Mutational analysis of an antibody Fv designed against a YafQ family toxin

The starting design was an antibody Fv modelled across the helices and adjoining strands of a bacterial type II toxin-antitoxin system YafQ family toxin. All structures and binding effects described here were predicted by computation, and none was measured experimentally.

Target: MFEVKYTTRFKKDYKLLKKRGCDMNKLLDVIDVLREGRELPPQYKDHPLRGDYEGHRDCHIEPDWILIYYKNENTLVLSLTRTGTHSDVF

Starting design: VH: EVQLQQSGGELAKPGASVKMSCKSSGYTDEFYYMHWAKQAAGAGLEWIGYILMFADITAYNAAFKGKATLAADKSSSTAYMAAAALTSEDSAVYYCARFDLITDSYWGQGTTLTVSS VL: DVLMTQAPLTLPVSLGDQASISCRSSQALKYVLGGYYLEWYLQKPGQSPALLIYKASKRASGVPDRFSGSGSGTDFTLKISRVEAEDLGVYYCFQSYYTPNTFGGGTKLEIK

Backbone model:
Amino acid sequence: MFEVKYTTRFKKDYKLLKKRGCDMNKLLDVIDVLREGRELPPQYKDHPLRGDYEGHRDCHIEPDWILIYYKNENTLVLSLTRTGTHSDVF
Amino acid sequence: EVQLQQSGGELAKPGASVKMSCKSSGYTDEFYYMHWAKQAAGAGLEWIGYILMFADITAYNAAFKGKATLAADKSSSTAYMAAAALTSEDSAVYYCARFDLITDSYWGQGTTLTVSS
Amino acid sequence: DVLMTQAPLTLPVSLGDQASISCRSSQALKYVLGGYYLEWYLQKPGQSPALLIYKASKRASGVPDRFSGSGSGTDFTLKISRVEAEDLGVYYCFQSYYTPNTFGGGTKLEIK
């Protein structure tokens, strides 16, 4: 089981999406899967990132709703970096 | 395993306030809900509300808005429920329940509140 | 608010009987990542509620396989294949998809 940590920006992103009326259960369910060390189903398009987010991964809660995260298999830490639309995050 | 320890039973007079606690132990992070429910003697479970620990986001049953206030101390993994302007109708067992997001839940032992007249 | 209606209110059984408890929501619950946000709880006399089923159909850890949950949308069912004495008590369904979250009214499983 991974210990979940988050950035200050992720907390702000979360609150913004909730205020917009997004179904936050979808995001929380994905976090549970990742925290348990399970693979996401293929529809979430989980993949590594490069550039500004080198070492991070991107998955799609919905087509225009992404979660950017980092997973350390050695320390068992799941770090939540950003979430939102592509334009919110990039 | 996650365990919840609720604060001890309370005796209160009408018009008073109380504050109950619910401490979570075991492996934990901040990604869980703490729910609260009321059960009067001989009655079913009534949902009061929750607090999402990492974000301090609360939601309330409308019947408990203004009656109950939910709070958390994340550093001690403790959730609180305060109830104000007590009447005999507030006499009940109050449960906390930790929902590890969507997969599991764990319930405290309950706190009995008796409001005497 | 989403109303959760349980039936029957009281279910008298003999030990070893099959039992079936229904829970109907006033609005369809949504399927999300492997299940519906619908739980079943058992509250034995003098005890706290204990989780039996989550995501409508998944047994909680340590729950015997004589318990099963099923359903979709608005209609959900808890089944007990052979009732044992330790299964007696009040069963609640609970939806956690919509805010406010809501319990069903309860079904008391008791000996005939």

Binder residues carry the prefix H: (heavy chain) or L: (light chain), target residues carry none, and numbering is sequential along each chain. H:Phe31 sat in a hydrophobic patch formed by Val4, Tyr6, Phe10 and Leu80, with H:Phe54 alongside on Tyr6, Phe10 and Tyr14. CDR-H3 and the light chain met the helix bearing Asp29 and Asp32, where L:Leu33 covered a second patch around Val30 and Val33. Each candidate was compared with the parent sequence, the best design up to that point.

The first candidate carried H:D29F/H:E30D/H:T103S/L:Y97F. H:Asp29 had bonded to the Val4 backbone and paired with Arg35, H:Glu30 and L:Tyr97 had hydrogen-bonded to Tyr6 and Asp23 respectively, and H:Thr103 had grazed Asp32 and Glu36. Predicted binding was greatly reduced. No reliable pose emerged, though the new phenylalanines could not have kept the polar side-chain bonds of the residues they replaced.

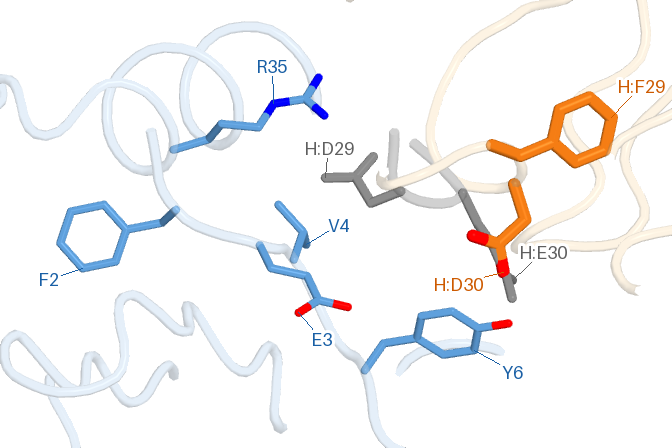
H:D29F/H:E30D overlaid on the parent pose near Val4, Tyr6 and Arg35, with old side chains gray, new ones orange and target residues blue. Only one of the repeated predictions is pictured each time, with dashes for its possible hydrogen bonds; some don't hold up in repeat predictions, and the text doesn't count them.

H:F31H/H:I57L/H:D100S/L:Y37R altered the phenylalanine in the Val4 patch, an isoleucine on Tyr14 and Lys18, an aspartate skirting Asp32 and Arg35, and a tyrosine bonded to Asn25. The set was predicted to be severely damaging. The Fv could not be placed with confidence; a polar histidine in a hydrophobic site was one plausible cause.

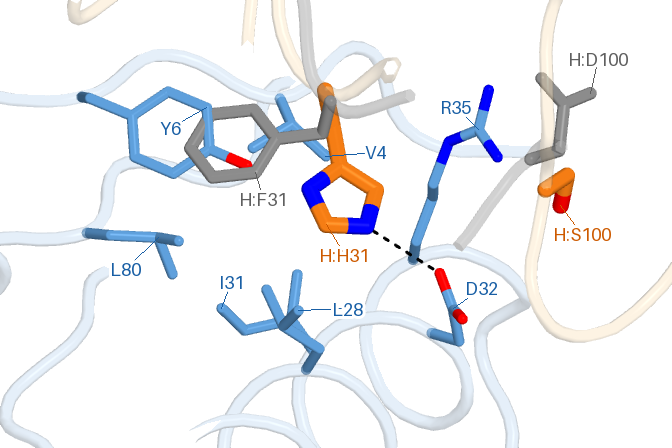
H:F31H/H:D100S with Val4, Tyr6, Asp32, Arg35 and Leu80.

In H:Y33W/H:F54V, the tyrosine resting on Leu28 was enlarged and the phenylalanine against Tyr6, Phe10 and Tyr14 was shortened. This was computed to be highly unfavorable and gave no dependable model. Valine may have been too small to span the aromatic cluster, or tryptophan too bulky for its site.

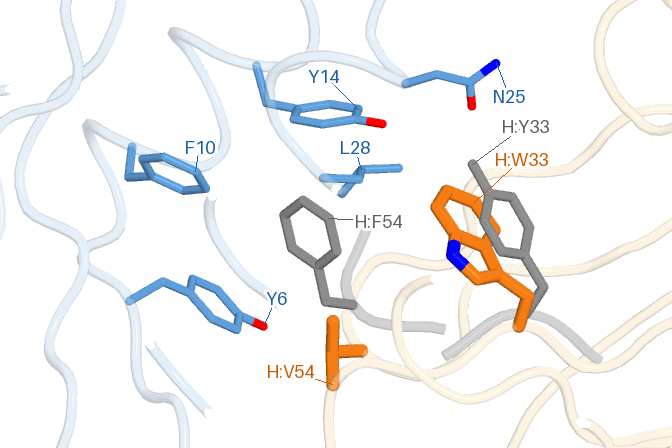
H:Y33W/H:F54V overlaid on the parent pose near Tyr6, Phe10, Tyr14 and Leu28.

H:Y27F/L:Y97R replaced H:Tyr27, which had lain against Met1 and bonded to the backbone of Phe2 and Glu3, and L:Tyr97, the partner of Asp23. The pair was predicted to weaken binding. H:Phe27 made no lasting contact, and L:Arg97 kept only the bond from its backbone to Asn25, suggesting that one or both tyrosine hydroxyls had been useful.

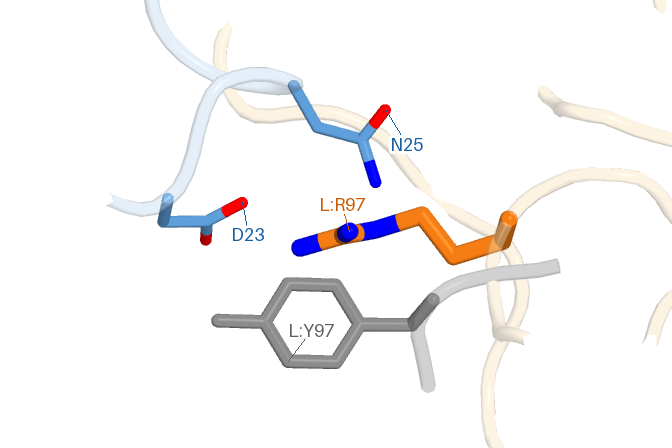
L:Y97R beside Asp23 and Asn25.

H:Y27E/H:Y33K put charges in place of the tyrosines touching the target's N-terminus and Leu28. Predicted binding fell sharply, and the pose was uncertain. Lysine's charged tip was probably a poor neighbor for the nonpolar Leu28, although the glutamate may also have contributed.

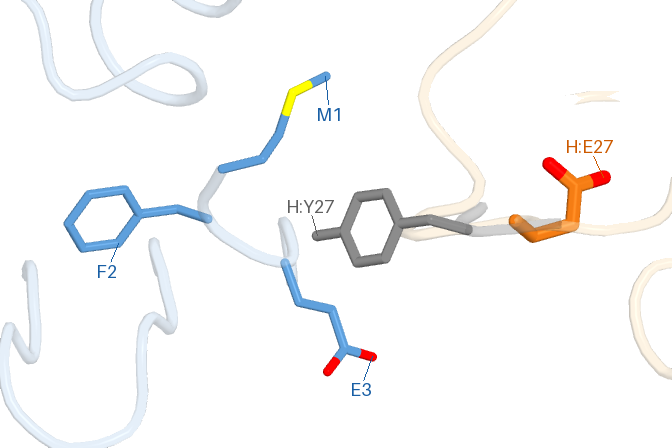
H:Y27E overlaid on the parent pose near Met1, Phe2 and Glu3.

H:A55V/L:Y37R changed an alanine whose backbone bonded to Lys15 and the tyrosine on Asn25. The mutations were predicted to be advantageous and entered the parent sequence. H:Val55 rested against Tyr14 and Lys15, while L:Arg37 hydrogen-bonded to Asn25 and added a salt bridge with Asp29. Extra nonpolar surface, charge pairing with the acidic helix, or both could explain the gain.

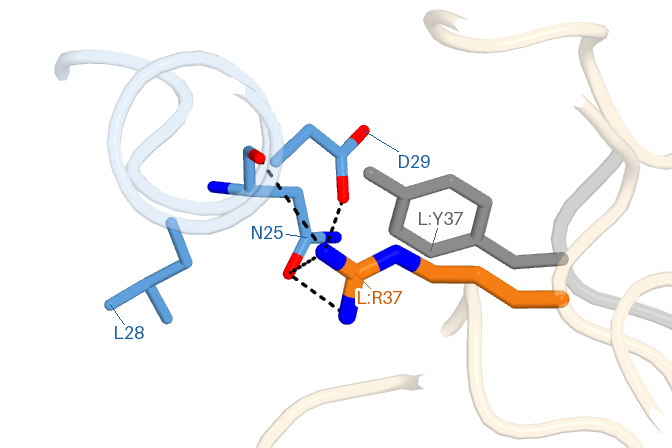
L:Y37R with Asn25, Leu28 and Asp29.

H:L52G/H:I102H replaced the aliphatic side chains lying on Tyr14 and Asp29, respectively. The result was computed to be unfavorable. Glycine lost touch with the target, histidine only brushed Asp32, and H:Phe54 left Phe10, so looser packing was the likely cost.

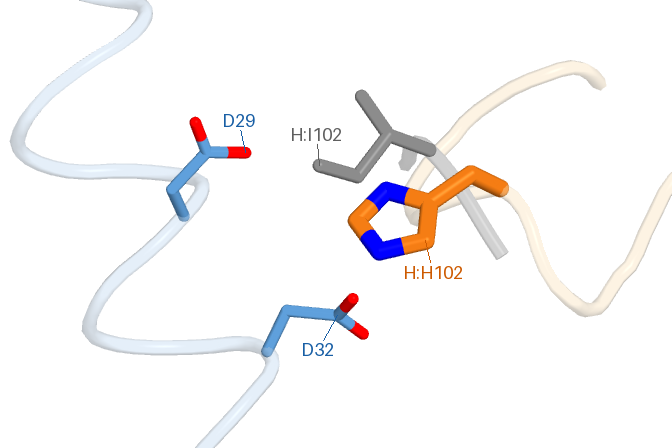
H:I102H near Asp29 and Asp32.

Before H:T103S/L:V32S, the threonine was hydrogen-bonded to Asp32 and Glu36, and the valine lay against Asp29. Predicted binding was improved, and both mutations were carried forward. H:Ser103 preserved the threonine's bonds, L:Ser32 hydrogen-bonded to Asp29, and H:Phe31 gained contact with Ile31. A hydroxyl plausibly suited the Asp29 carboxylate better than a methyl group, although neither mutation was tested alone.

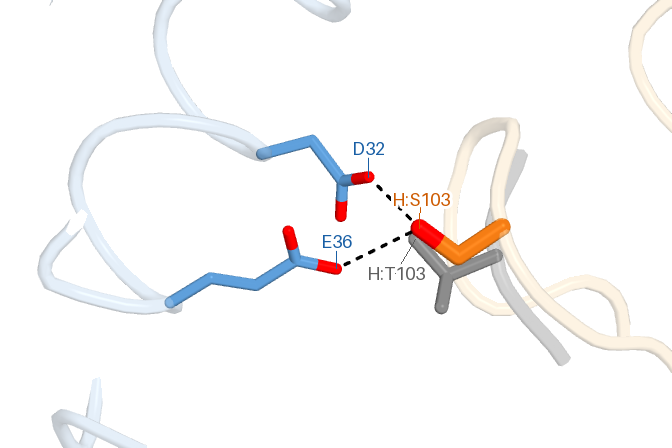
H:T103S beside Asp32 and Glu36.

H:D29L/H:F54M/H:S103K/L:L33H changed the partners of Val4 and Arg35, of the aromatic cluster, and of Asp32 and Glu36, together with the leucine covering Val30, Val33, Pro41 and Tyr44. It was predicted to weaken binding greatly. With no trustworthy pose, the cause remained unclear, but disturbing both hydrophobic patches at once was probably costly.

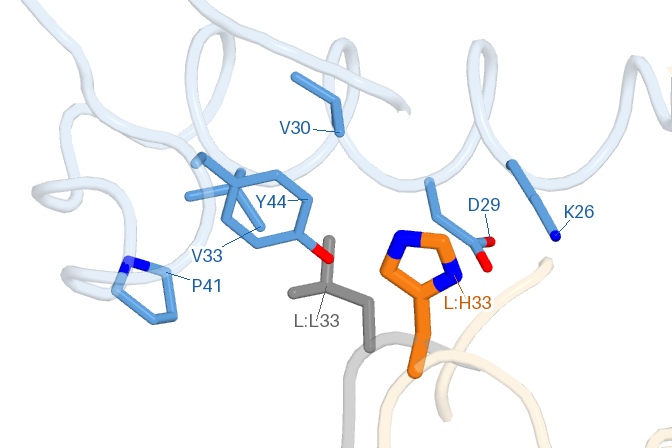
L:L33H among Val30, Val33, Pro41 and Tyr44.

H:F31G/L:K55R removed the ring from the Val4 patch and exchanged a lysine lying near the like-charged Arg38. Predicted binding was much reduced. Glycine scarcely reached Tyr6, and the neighboring H:Asp29 and H:Glu30 lost their hydrogen bonds to Val4 and Tyr6. New salt bridges, including one from L:Arg55 to Asp29, apparently could not compensate for the vacated patch.

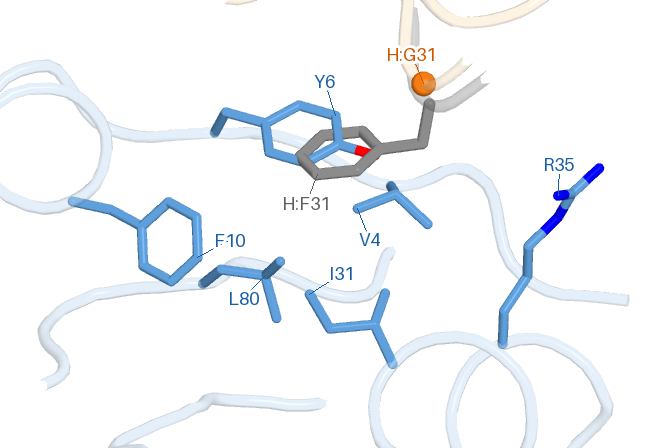
H:F31G with Val4, Tyr6, Phe10, Ile31 and Leu80.

H:Y33H/L:S32P replaced the tyrosine on Leu28 and the serine bonded to Asp29. The combination was predicted to be damaging. Histidine made only marginal contact with Leu28, and proline, which cannot donate a hydrogen bond, had no stable partner. Either loss could have accounted for the decline.

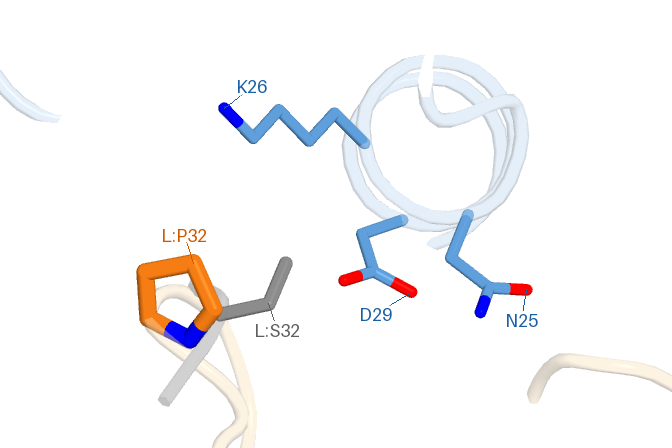
L:S32P near Asn25, Lys26 and Asp29.

H:D29F/H:F31M/H:L101R/L:S96L altered the CDR-H1 residues at Arg35 and the Val4 patch, a leucine against Leu28, Ile31, Asp32 and Arg35, and a serine without steady contacts. It was computed to be strongly unfavorable. H:Phe29 lay on Val4 and Arg35, H:Met31 reached only Tyr6 and Leu80, and L:Leu96 stayed unengaged. H:Arg101 paired with Asp29 and Asp32, but thinner packing and lost polar bonds in CDR-H1 may have outweighed this.

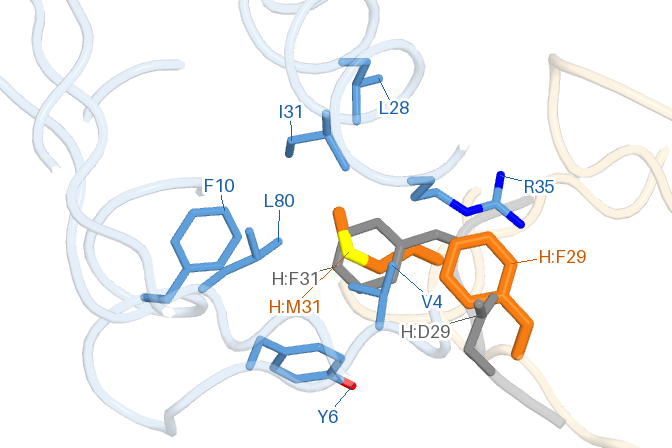
H:D29F/H:F31M with Val4, Tyr6, Phe10, Arg35 and Leu80.

H:Y33F/L:S32R again changed the residues touching Leu28 and Asp29. Predicted binding was essentially unchanged, and the parent sequence was retained. H:Phe33 stayed on Leu28, suggesting that this contact did not need the hydroxyl. L:Arg32 formed salt bridges with Asp23 and Asp29, perhaps offset by its approach to the positive Lys26.

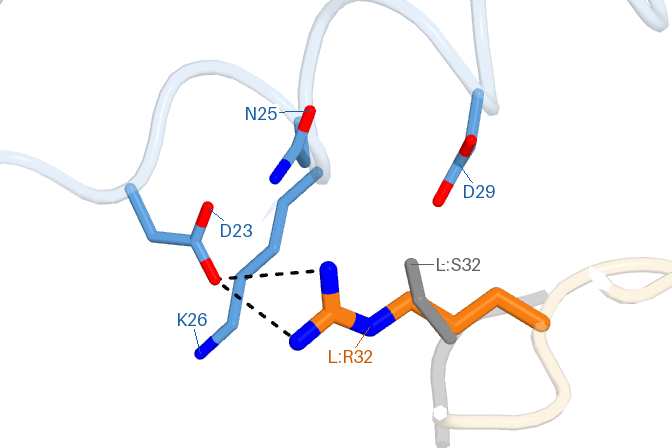
L:S32R among Asp23, Asn25, Lys26 and Asp29.

H:L52D/H:I102L/L:S32V/L:R37Y replaced the leucine on Tyr14 and the isoleucine on Asp29 and Asp32, and reverted the light-chain serine and arginine bonded to Asp29. A large reduction in binding was predicted. H:Asp52 paired with Lys18, H:Leu102 moved to Arg35, L:Val32 lay on Lys26, and L:Tyr37 bonded to Asn25 and Asp29. H:Asp29 also lost Val4, so the Fv may have shifted into a poorer fit.

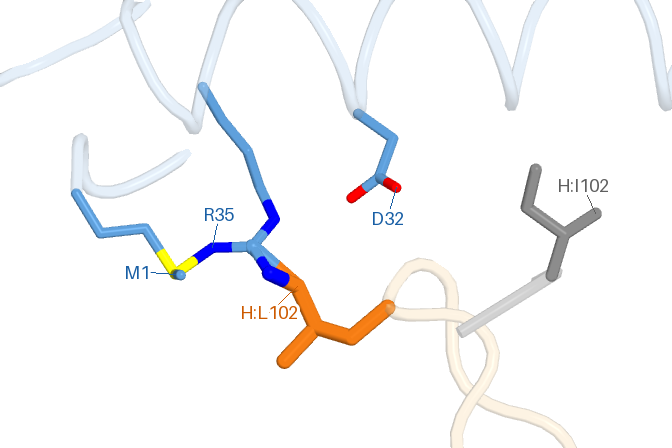
H:I102L near Met1, Asp32 and Arg35, with the parent overlaid on the new pose.

H:D29S/H:E30D/H:D100E/L:G35A changed the aspartate holding Val4 and Arg35, the glutamate bonded to Tyr6, the aspartate grazing Asp32 and Arg35, and a glycine with no regular contact. It was predicted to strengthen binding and became the parent sequence. H:Ser29 only brushed Val4, H:Asp30 kept the Tyr6 bond, the H:Glu100 backbone bonded to Arg35, and L:Ala35 remained unengaged. Elsewhere, H:Phe31 reached Leu28 and L:Lys55 paired with Glu36. Contacts were both lost and gained, and did not clearly explain the improvement.

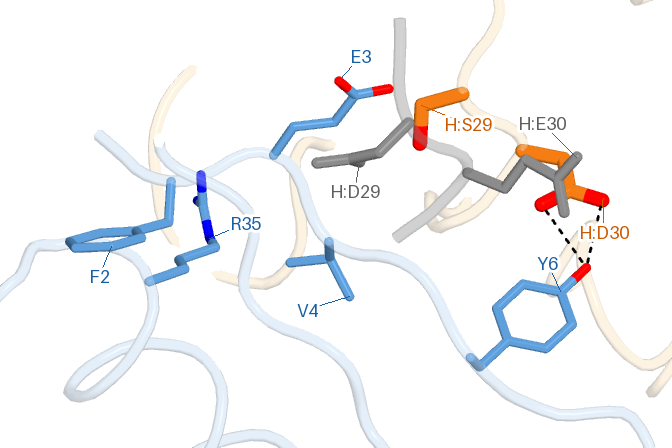
H:D29S/H:E30D with Glu3, Val4, Tyr6 and Arg35.

H:Y33K/H:F54L removed the rings facing Leu28 and the cluster of Tyr6, Phe10 and Tyr14. The pair was predicted to be very damaging. Lysine hardly met Asn25 and Leu28, and leucine retained only Tyr6, consistent with a need for broad ring surfaces at one or both positions.

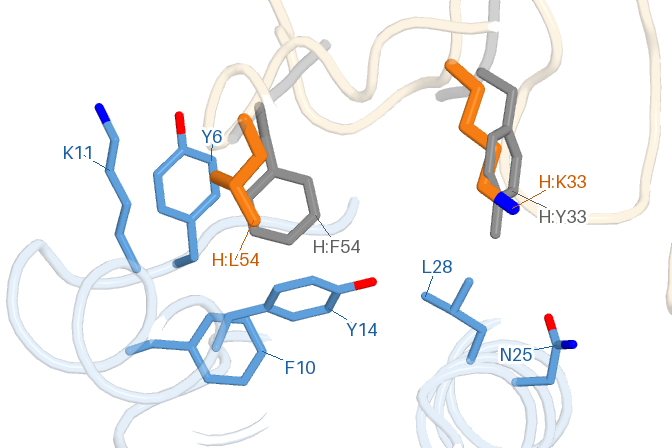
H:Y33K/H:F54L with Tyr6, Phe10, Tyr14, Asn25 and Leu28.

H:E100D/H:D104N shortened the residue whose backbone bonded to Arg35 and neutralized an aspartate lacking a steady target partner. The mutations were predicted to be tolerated, with no clear gain, and were not adopted. H:Asp100 kept the backbone bond and H:Asn104 remained free, so these side chains probably mattered little.

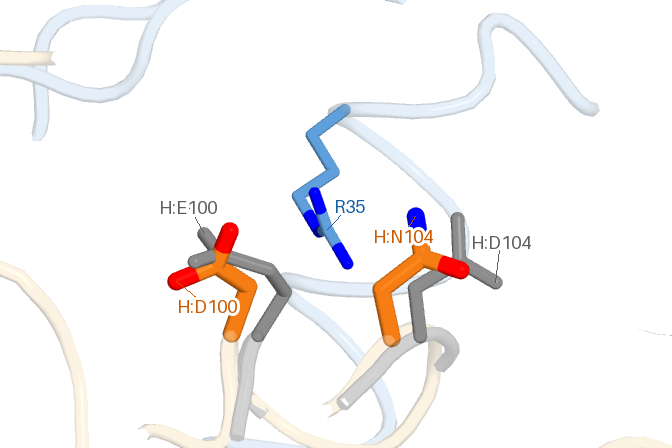
H:E100D/H:D104N with Arg35.

The best design overall carried H:D29S/H:E30D/H:A55V/H:D100E/H:T103S/L:V32S/L:G35A/L:Y37R. Its predicted binding was greatly improved over the start, and its interface was modelled with confidence.

Final design: VH: EVQLQQSGGELAKPGASVKMSCKSSGYTSDFYYMHWAKQAAGAGLEWIGYILMFVDITAYNAAFKGKATLAADKSSSTAYMAAAALTSEDSAVYYCARFELISDSYWGQGTTLTVSS VL: DVLMTQAPLTLPVSLGDQASISCRSSQALKYSLGAYRLEWYLQKPGQSPALLIYKASKRASGVPDRFSGSGSGTDFTLKISRVEAEDLGVYYCFQSYYTPNTFGGGTKLEIK

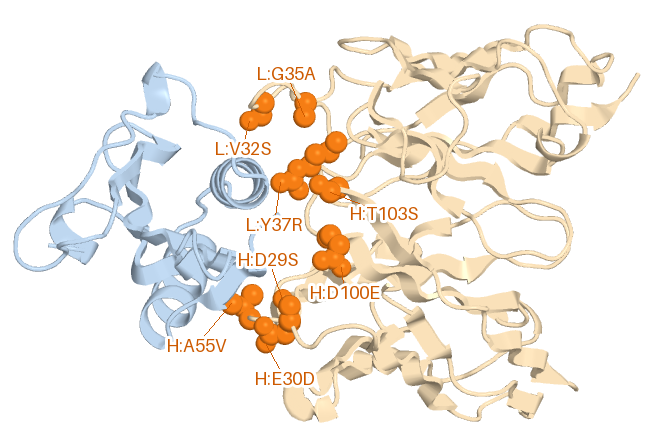
The final complex, with the target pale blue, the binder pale orange and side chains that differ from the start as orange spheres.

The predictions favored a binder that covered both hydrophobic patches and offered polar partners to the acidic helix. The interface rested on aromatic rings at H:Phe31, against Val4, Tyr6, Leu28, Ile31 and Leu80, and at H:Phe54, against Tyr6, Phe10 and Tyr14, with tyrosine or phenylalanine at H:33 on Leu28. The aliphatic H:Leu52, H:Val55 and H:Ile57 surrounded Tyr14, and L:Leu33 covered the Val30 patch. Along the helix, the favored partners were small hydroxyls and positive charges: L:Ser32 and L:Arg37 at Asp29, H:Ser103 at Asp32, and L:Lys55 at Asp32 and Glu36. H:Asp30 and L:Tyr97 supplied hydrogen bonds to Tyr6 and Asp23.

The predictions disfavored candidates that put small, flexible or polar residues in place of the hydrophobic anchors, even when new salt bridges formed. Because mutations always came in groups, these preferences remained inferences; H:E30D, H:T103S and L:Y37R each appeared in a candidate with much poorer predicted binding before being retained in another combination.